Side-chain substitutions in a minibinder against a Cytophagia DUF6438 domain-containing protein

Target sequence: MKKASIILMVLFFGCKAAQVNTEDARVVYMKKTPCMGTCPNYDISIFSNGNVVLNAREHVGMEGTFNAKLTDDQFASLMEAFESNDFFSYRDSYKSNKTDLPTTTISFKQDGEEKTIVDYDGAPQSLKDLEQKVDDLLELLDWKPVK

Starting binder sequence: SEEAERLLAELPPELREAAARFIAARGYSAESAAIALERIDGEKNEELRRQRIERVFRRVFGYPPGAPIPFTPEEQERALEIVFRIIMQ

Predicted structure:
Amino acid sequence: MKKASIILMVLFFGCKAAQVNTEDARVVYMKKTPCMGTCPNYDISIFSNGNVVLNAREHVGMEGTFNAKLTDDQFASLMEAFESNDFFSYRDSYKSNKTDLPTTTISFKQDGEEKTIVDYDGAPQSLKDLEQKVDDLLELLDWKPVK
Amino acid sequence: SEEAERLLAELPPELREAAARFIAARGYSAESAAIALERIDGEKNEELRRQRIERVFRRVFGYPPGAPIPFTPEEQERALEIVFRIIMQ
């Protein structure tokens, strides 16, 4: 006499988790370091889905880690600024013999390539304008504390 | 406009040209300017409030990081209020 064992086979079509899992890549990064004064000390990361993470350390008017979201128009404007200035054509660094200046590190990722520029002094005005456009987000975005 | 010119005249003379350039550049909308003032007015931590005032003042009036500001925090805040009220009109 064979014992009939009923095995309930649960078929998992687990595709739905993959459909929710969007790949959020960091597309813009900027870090500012201290100087001999009240220079803002922070880093900011901007992701392909428009999410933004700010780590505010000193002289920012905020302290700690914050999240924000770019509007579609803000994100498109930011990407256009990096593309139209041909970010990948800049030098990898801009230096001088001066002391007491802050350093700005700025990165852009496009089409699987990422470039990082270390800007201490002597960068073209177009790069300074890009840095300022990213920095302006600190005042424009609705920051929510992480916690 | 005539109202914007009158408000600009309330600024210290050395700040007027930078204010006019900032307003003309249209970096802030009326809504953004209102939010900026609300963030200053609503910050209860005095050190963070001072930092925000200084940061925004440097941006508006063209004082690079590390450059001395010959204005008190109170004077900086009043100057910002004038500029943002012009933008909000």

The target was a DUF6438 domain-containing protein from Cytophagia. The site comprised an acidic helix bearing Asp135, Asp136 and Glu139, a loop from His59 to Glu63, and another loop around Thr38 and Cys39. The 89-residue binder faced it mainly through helix 4, with further contacts from Arg39 in helix 3 and Pro65 in a loop. All structures and effects on binding were computed with a structure prediction model, not measured. Each design was made from the current lead, initially the starting binder, and compared with it.

The first design, Tyr28Phe/Arg39Phe, was computed to be strongly unfavorable. Binder Arg39 had hydrogen-bonded to the backbone of target Glu139 and Leu141, while loop residue Tyr28 only grazed target Glu139. The variant could not be placed reliably. A phenylalanine side chain cannot donate hydrogen bonds, which suggests a cost at position 39, but the two substitutions were not separated.

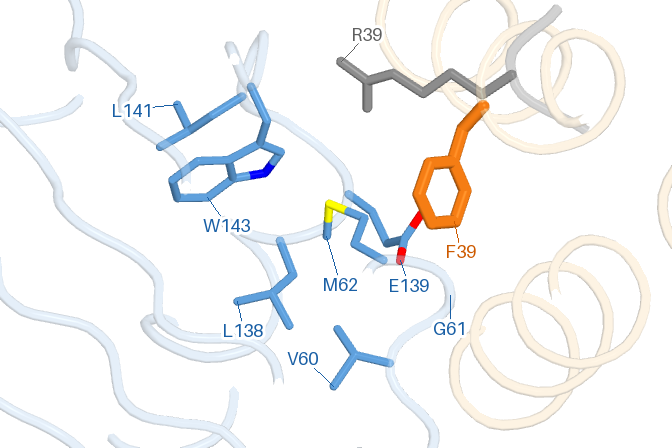
Arg39Phe overlaid on the earlier pose near target Glu139 and Leu141, with the old side chain gray, the new one orange and target residues blue. In every panel, a dashed line is a polar contact in that particular model; a bond that most other predictions lack is treated as absent in the text.

With Lys44Pro, predicted affinity increased. Neither residue at this binder loop position made steady contact with the target, although binder Arg55 gained packing against target Glu139. Proline restricts the backbone and may have steadied the approach to helix 4. This design became the current lead.

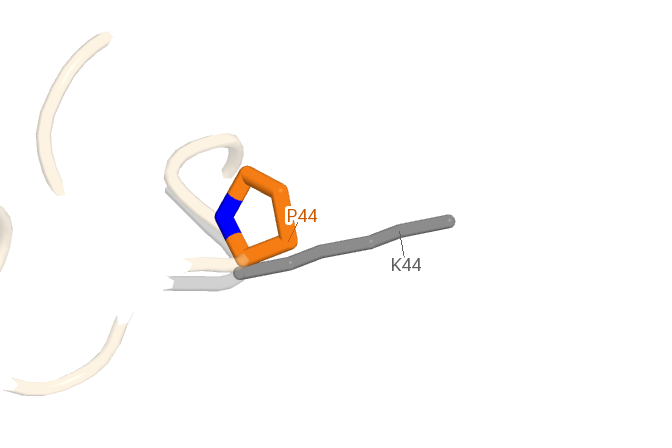
Lys44Pro, with no target residue near enough to be drawn.

Arg55His was expected to reduce affinity sharply. From helix 4, binder Arg55 had packed against target Val60, Leu138 and Glu139, formed salt bridges with Asp135 and Glu139, and hydrogen-bonded to the Asp135 backbone. Histidine is shorter and mostly neutral, so it probably could not span the two carboxylates, and no dependable binding mode emerged.

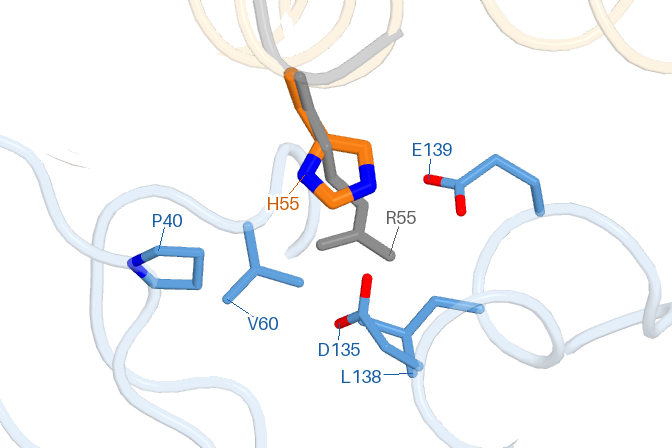
Arg55His overlaid on the earlier pose among target Val60, Asp135, Leu138 and Glu139.

Gln51Met reduced predicted binding. The binder's glutamine, in helix 4, had rested against target His59 and hydrogen-bonded to the Gly61 backbone. Methionine kept no steady contact, and the binder adopted a different pose. The two side chains are similar in size, so the missing amide was the likely cause.

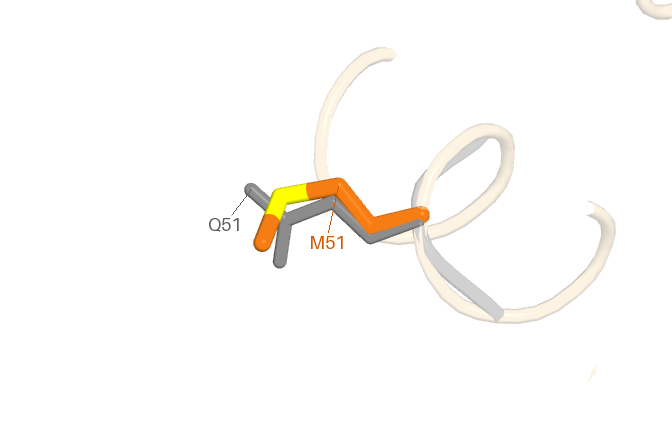
Gln51Met, with the old binder overlaid on the new pose and no target residue within drawing range.

The pair Arg55His/Pro65Lys was heavily disfavored by the calculation. It removed the binder's salt bridges from position 55 to target Asp135 and Glu139, along with the proline that lay against target Cys39, and left the pose uncertain. Because Arg55His alone had caused a large loss, the effect of the lysine could not be judged.

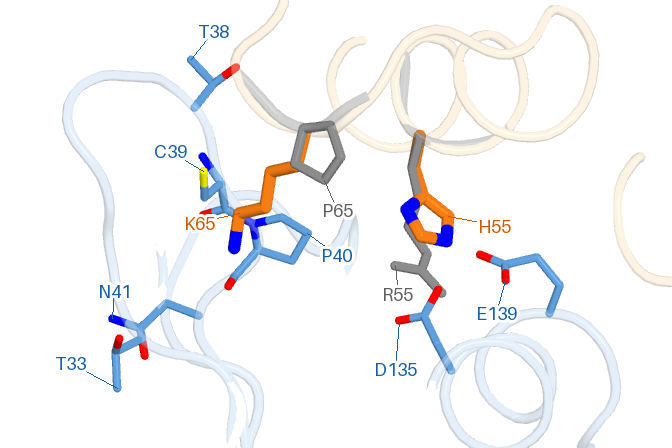
Arg55His/Pro65Lys overlaid on the earlier pose near target Cys39, Pro40, Asp135 and Glu139.

Predicted affinity fell steeply with Leu48Glu. Binder Leu48, in helix 4, had packed against target Gly61, and the variant had no well-defined pose. Glycine leaves the main chain open to close packing. A carboxylate there would probably have to shed water without gaining a charged partner, and might also be repelled by nearby target Glu63.

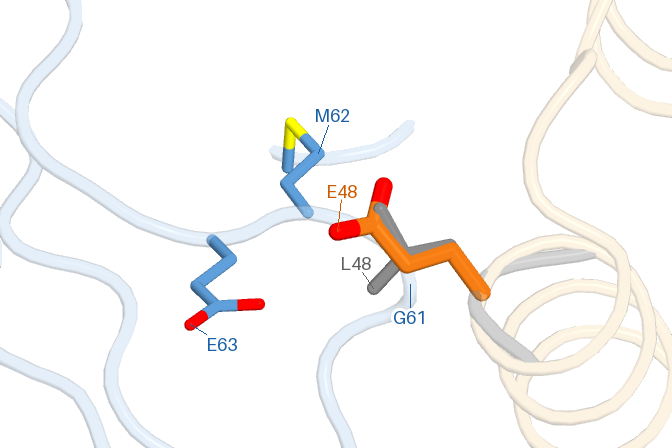
Leu48Glu overlaid on the earlier pose beside target Gly61, Met62 and Glu63.

Leu48Met/Pro65Met greatly reduced predicted binding. The original binder residues had touched target Gly61 and Cys39, respectively, whereas the variant gave no trustworthy complex. Hydrophobic character alone was apparently insufficient at one or both positions, perhaps because flexible methionine reproduces neither the branched shape of leucine nor the rigidity of proline.

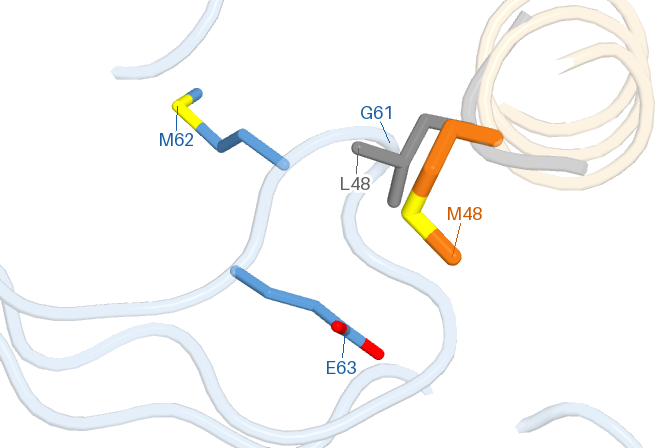
Leu48Met beside target Gly61, Met62 and Glu63.

The calculation strongly disfavored Gln51His. The contacts of binder Gln51 with target His59 and the Gly61 backbone gave way to an unresolved pose. Histidine can form hydrogen bonds, but its ring holds the donor in a different position. Together with the methionine result, this suggested that both the polarity and the geometry of glutamine mattered.

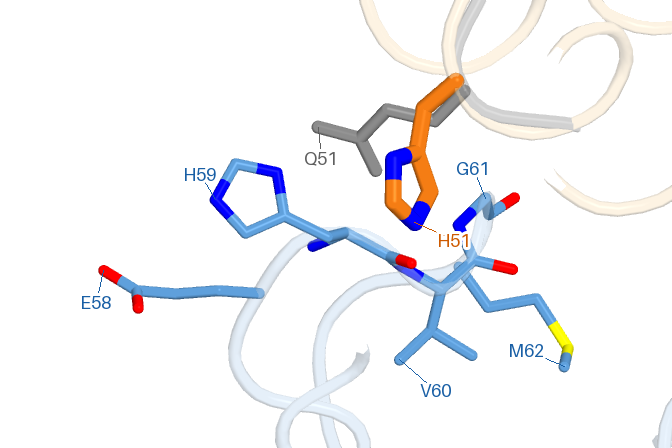
Gln51His overlaid on the earlier pose near target His59, Val60 and Gly61.

For Pro65Ile, predicted affinity decreased. Binder Pro65 had sat against target Cys39, and with isoleucine the binder could not be positioned with confidence. Isoleucine preserves a nonpolar surface, so the loss may reflect the compact shape of the proline ring or its restraint on the loop.

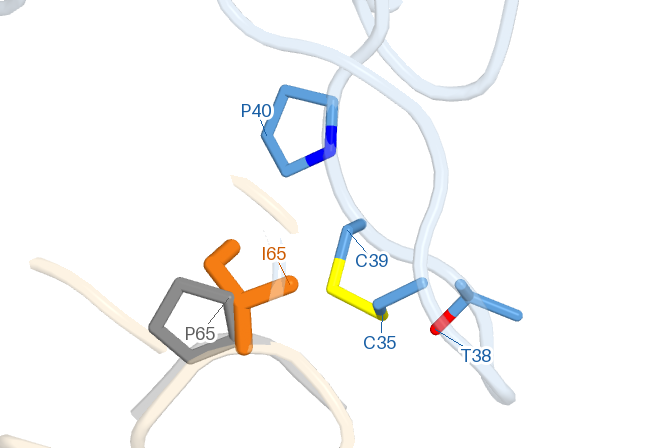
Pro65Ile overlaid on the earlier pose near target Cys35, Thr38, Cys39 and Pro40.

Arg39Gln/Glu54Ser was expected to reduce affinity substantially. Binder Arg39 had hydrogen-bonded to the backbone of target Glu139 and Leu141, and Glu54, in helix 4, to target Thr38. No reliable pose remained. Both replacements are polar but shorter and may have failed to reach these partners, although neither could be blamed individually.

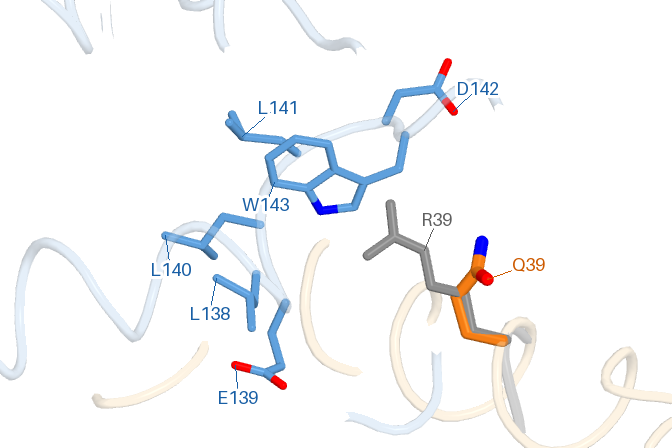
Arg39Gln overlaid on the earlier pose near target Glu139, Leu141 and Asp142.

Ala25Glu/Ile69Leu improved predicted binding. Binder position 25, in helix 2, and position 69, in a loop, had no persistent target contact before or after. Binder Pro65 gained packing against target Pro40, but the contacts did not reveal which substitution helped or how. Both were carried forward with Lys44Pro in the current lead.

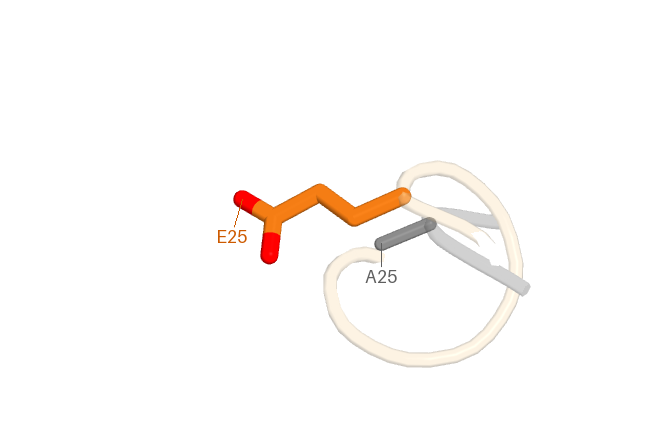
Ala25Glu, with no target residue close enough to appear.

Ala36Ile was computed to be highly favorable. Alanine at this position in binder helix 3 had made no steady contact, whereas isoleucine packed against target Glu139. Even a charged residue offers nonpolar surface along its methylene groups, and the larger side chain probably filled a gap beside a glutamate already held by binder Arg39 and Arg55. This design became the current lead.

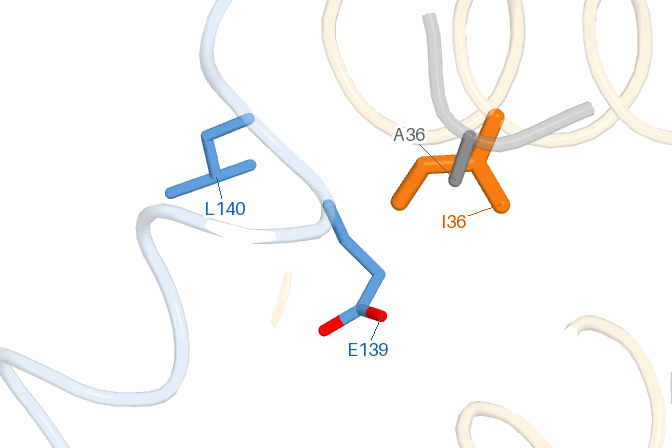
Ala36Ile beside target Glu139 and Leu140.

Gly66Arg left predicted binding essentially unchanged. The glycine in this binder loop had brushed target Cys35, Gly37, Thr38 and Cys39, while arginine packed against Cys35, Cys39 and Leu101. The cost of ordering a long side chain may have offset the added contact. The substitution was not retained.

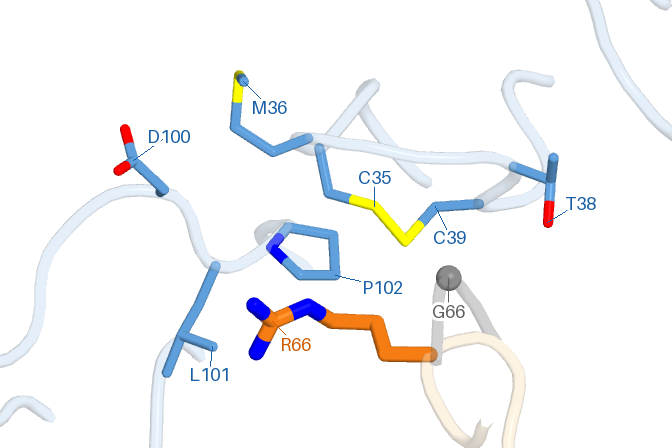
Gly66Arg near target Cys35, Cys39 and Leu101.

Arg59Tyr brought a large decrease in predicted affinity. In helix 4, binder Arg59 had lain against target Gln132 and Asp136 and formed a salt bridge with the latter. The variant had no convincing placement, consistent with a neutral aromatic ring being a poor replacement for a cation on this acidic surface.

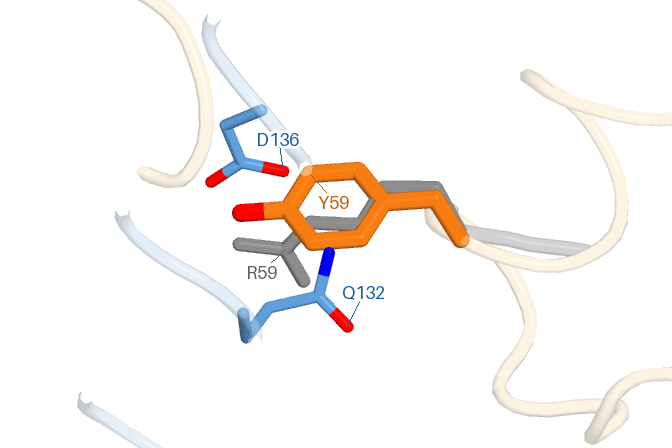
Arg59Tyr overlaid on the earlier pose beside target Gln132 and Asp136.

With Ile36Asp/Arg52Gln, predicted binding was severely reduced. Binder Ile36 had packed against target Glu139. Binder Arg52, in helix 4, originally formed a salt bridge with that glutamate but in the current lead lay against target Gly61. The variant's pose was indeterminate. Adding an acid and removing a cation could each be costly near the acidic helix, and their shares remained unknown.

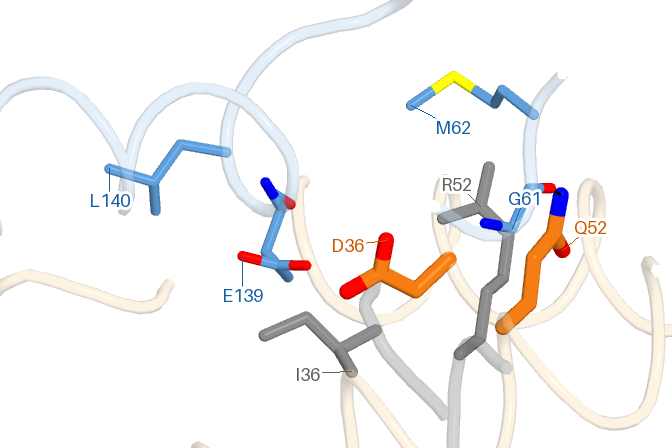
Ile36Asp/Arg52Gln near target Gly61, Met62, Glu139 and Leu140.

Leu48Ala was strongly disfavored by the calculation. In the current lead, binder Leu48 covered target Gly61, Met62 and Glu63. Alanine made no lasting contact, and the pose changed. Read alongside Leu48Glu, this suggested that the target loop called for nonpolar bulk that a methyl group could not supply.

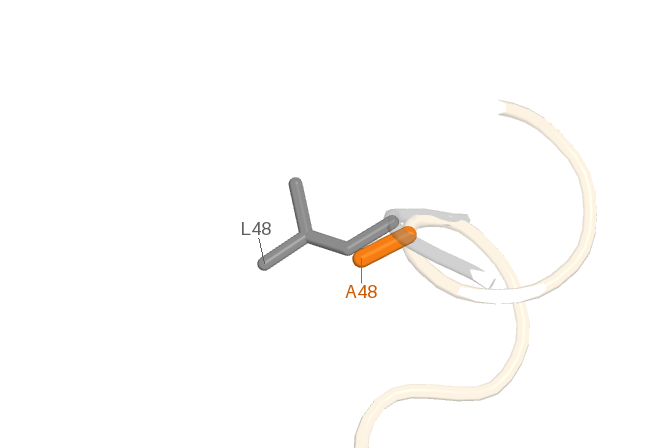
Leu48Ala, with the old binder overlaid on the new pose and no target residue near enough to show.

Tyr28Phe/Arg55Lys was computed to be very unfavorable. In an altered pose, binder Lys55 paired with target Asp136, replacing the arginine's salt bridges to Asp135 and Glu139 and its packing against Val60 and Leu138. Binder Phe28 skimmed target Glu139, as tyrosine had, and also Leu141 and Asp142. A single ammonium group may be unable to bridge two acids as guanidinium did, but Tyr28Phe was never tested alone and could have contributed.

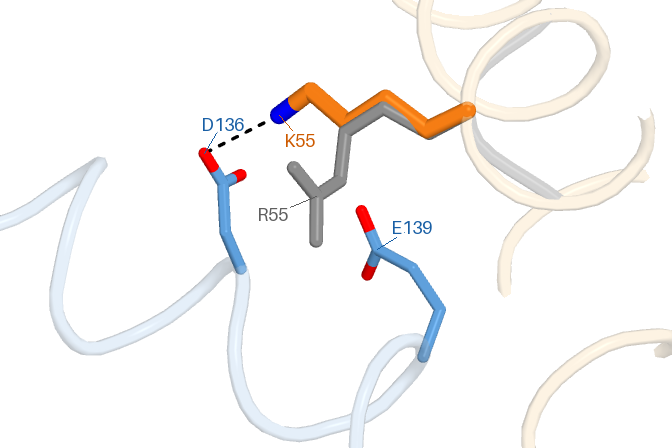
Arg55Lys near target Asp136 and Glu139, with the old binder overlaid on the new pose.

Predicted affinity was about the same with Arg58His. Binder Arg58, in helix 4, had hydrogen-bonded to target Thr38 at the start but by now only grazed it, and histidine made no steady contact. Target Thr38 lost its hydrogen bond to binder Glu54 and gained a backbone-to-backbone one with binder Gly66, possibly an even exchange. The current lead was kept.

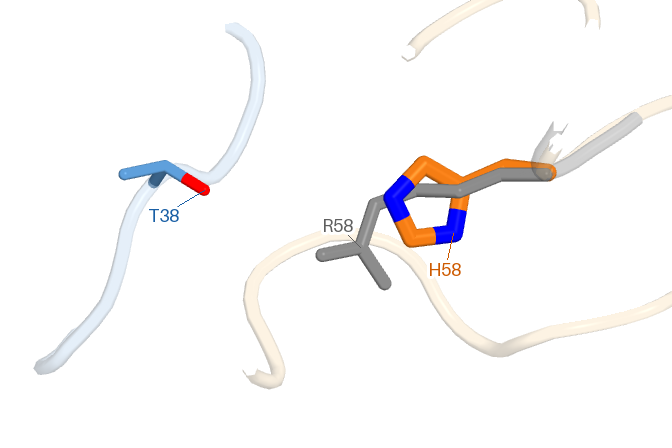
Arg58His beside target Thr38.

Arg59Glu was expected to reduce affinity. The binder arginine's packing against target Gln132 and salt bridge with Asp136 were lost. In a different pose, the glutamate lay against target Tyr90, Arg91 and Tyr94 and hydrogen-bonded to Tyr94. Repulsion from the acidic helix plausibly drove the move, and the new contacts apparently did not compensate.

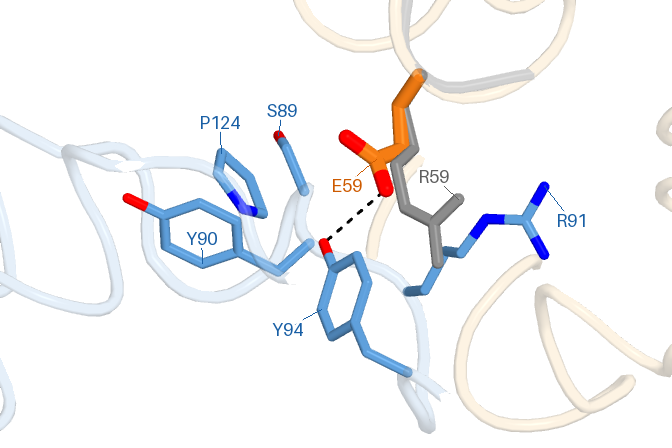
Arg59Glu near target Tyr90, Arg91 and Tyr94, with the old binder overlaid on the new pose.

The best design overall was Ala25Glu/Ala36Ile/Lys44Pro/Ile69Leu. Its interface was modelled with confidence, and its predicted binding was much improved over that of the starting binder.

Final binder sequence: SEEAERLLAELPPELREAAARFIAERGYSAESAAIILERIDGEPNEELRRQRIERVFRRVFGYPPGAPLPFTPEEQERALEIVFRIIMQ

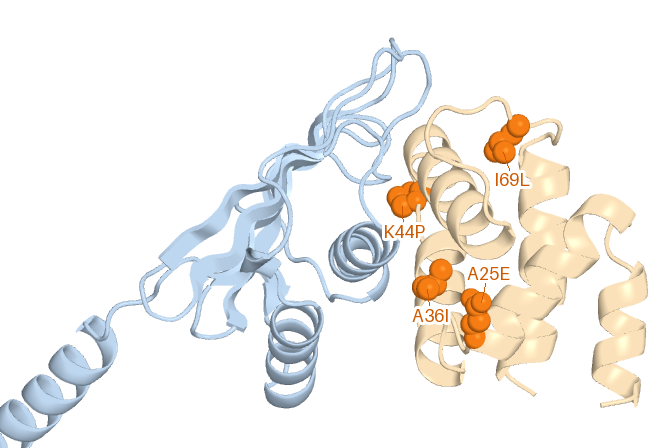
The final complex, with the target pale blue, the binder pale orange and the side chains that differ from the start as orange spheres.

For this target, the predictions favored a binder that met the acidic helix with arginines: Arg55 bridging target Asp135 and Glu139, Arg59 pairing with target Asp136, and Arg39 reaching the backbone of target Glu139 and Leu141. Against the target loop around Gly61, they favored the branched nonpolar bulk of binder Leu48 and the amide of Gln51. Binder Pro65 suited target Cys39. Binder Glu54 and Arg52 contacted target Thr38 and Gly61, respectively, although they, like Arg39, were varied only in paired substitutions.

The computed gains came from positions that initially lacked steady contact, above all from nonpolar Ile36 against target Glu139, with smaller and presumably indirect benefits from binder Pro44 and the Glu25/Leu69 pair. Binder positions 58 and 66 each tolerated the one change tried. The predictions argued against removing or reversing positive charge opposite the acidic helix, shrinking Leu48 or making it acidic, and exchanging Gln51 or Pro65 for residues that matched them only roughly in size or polarity.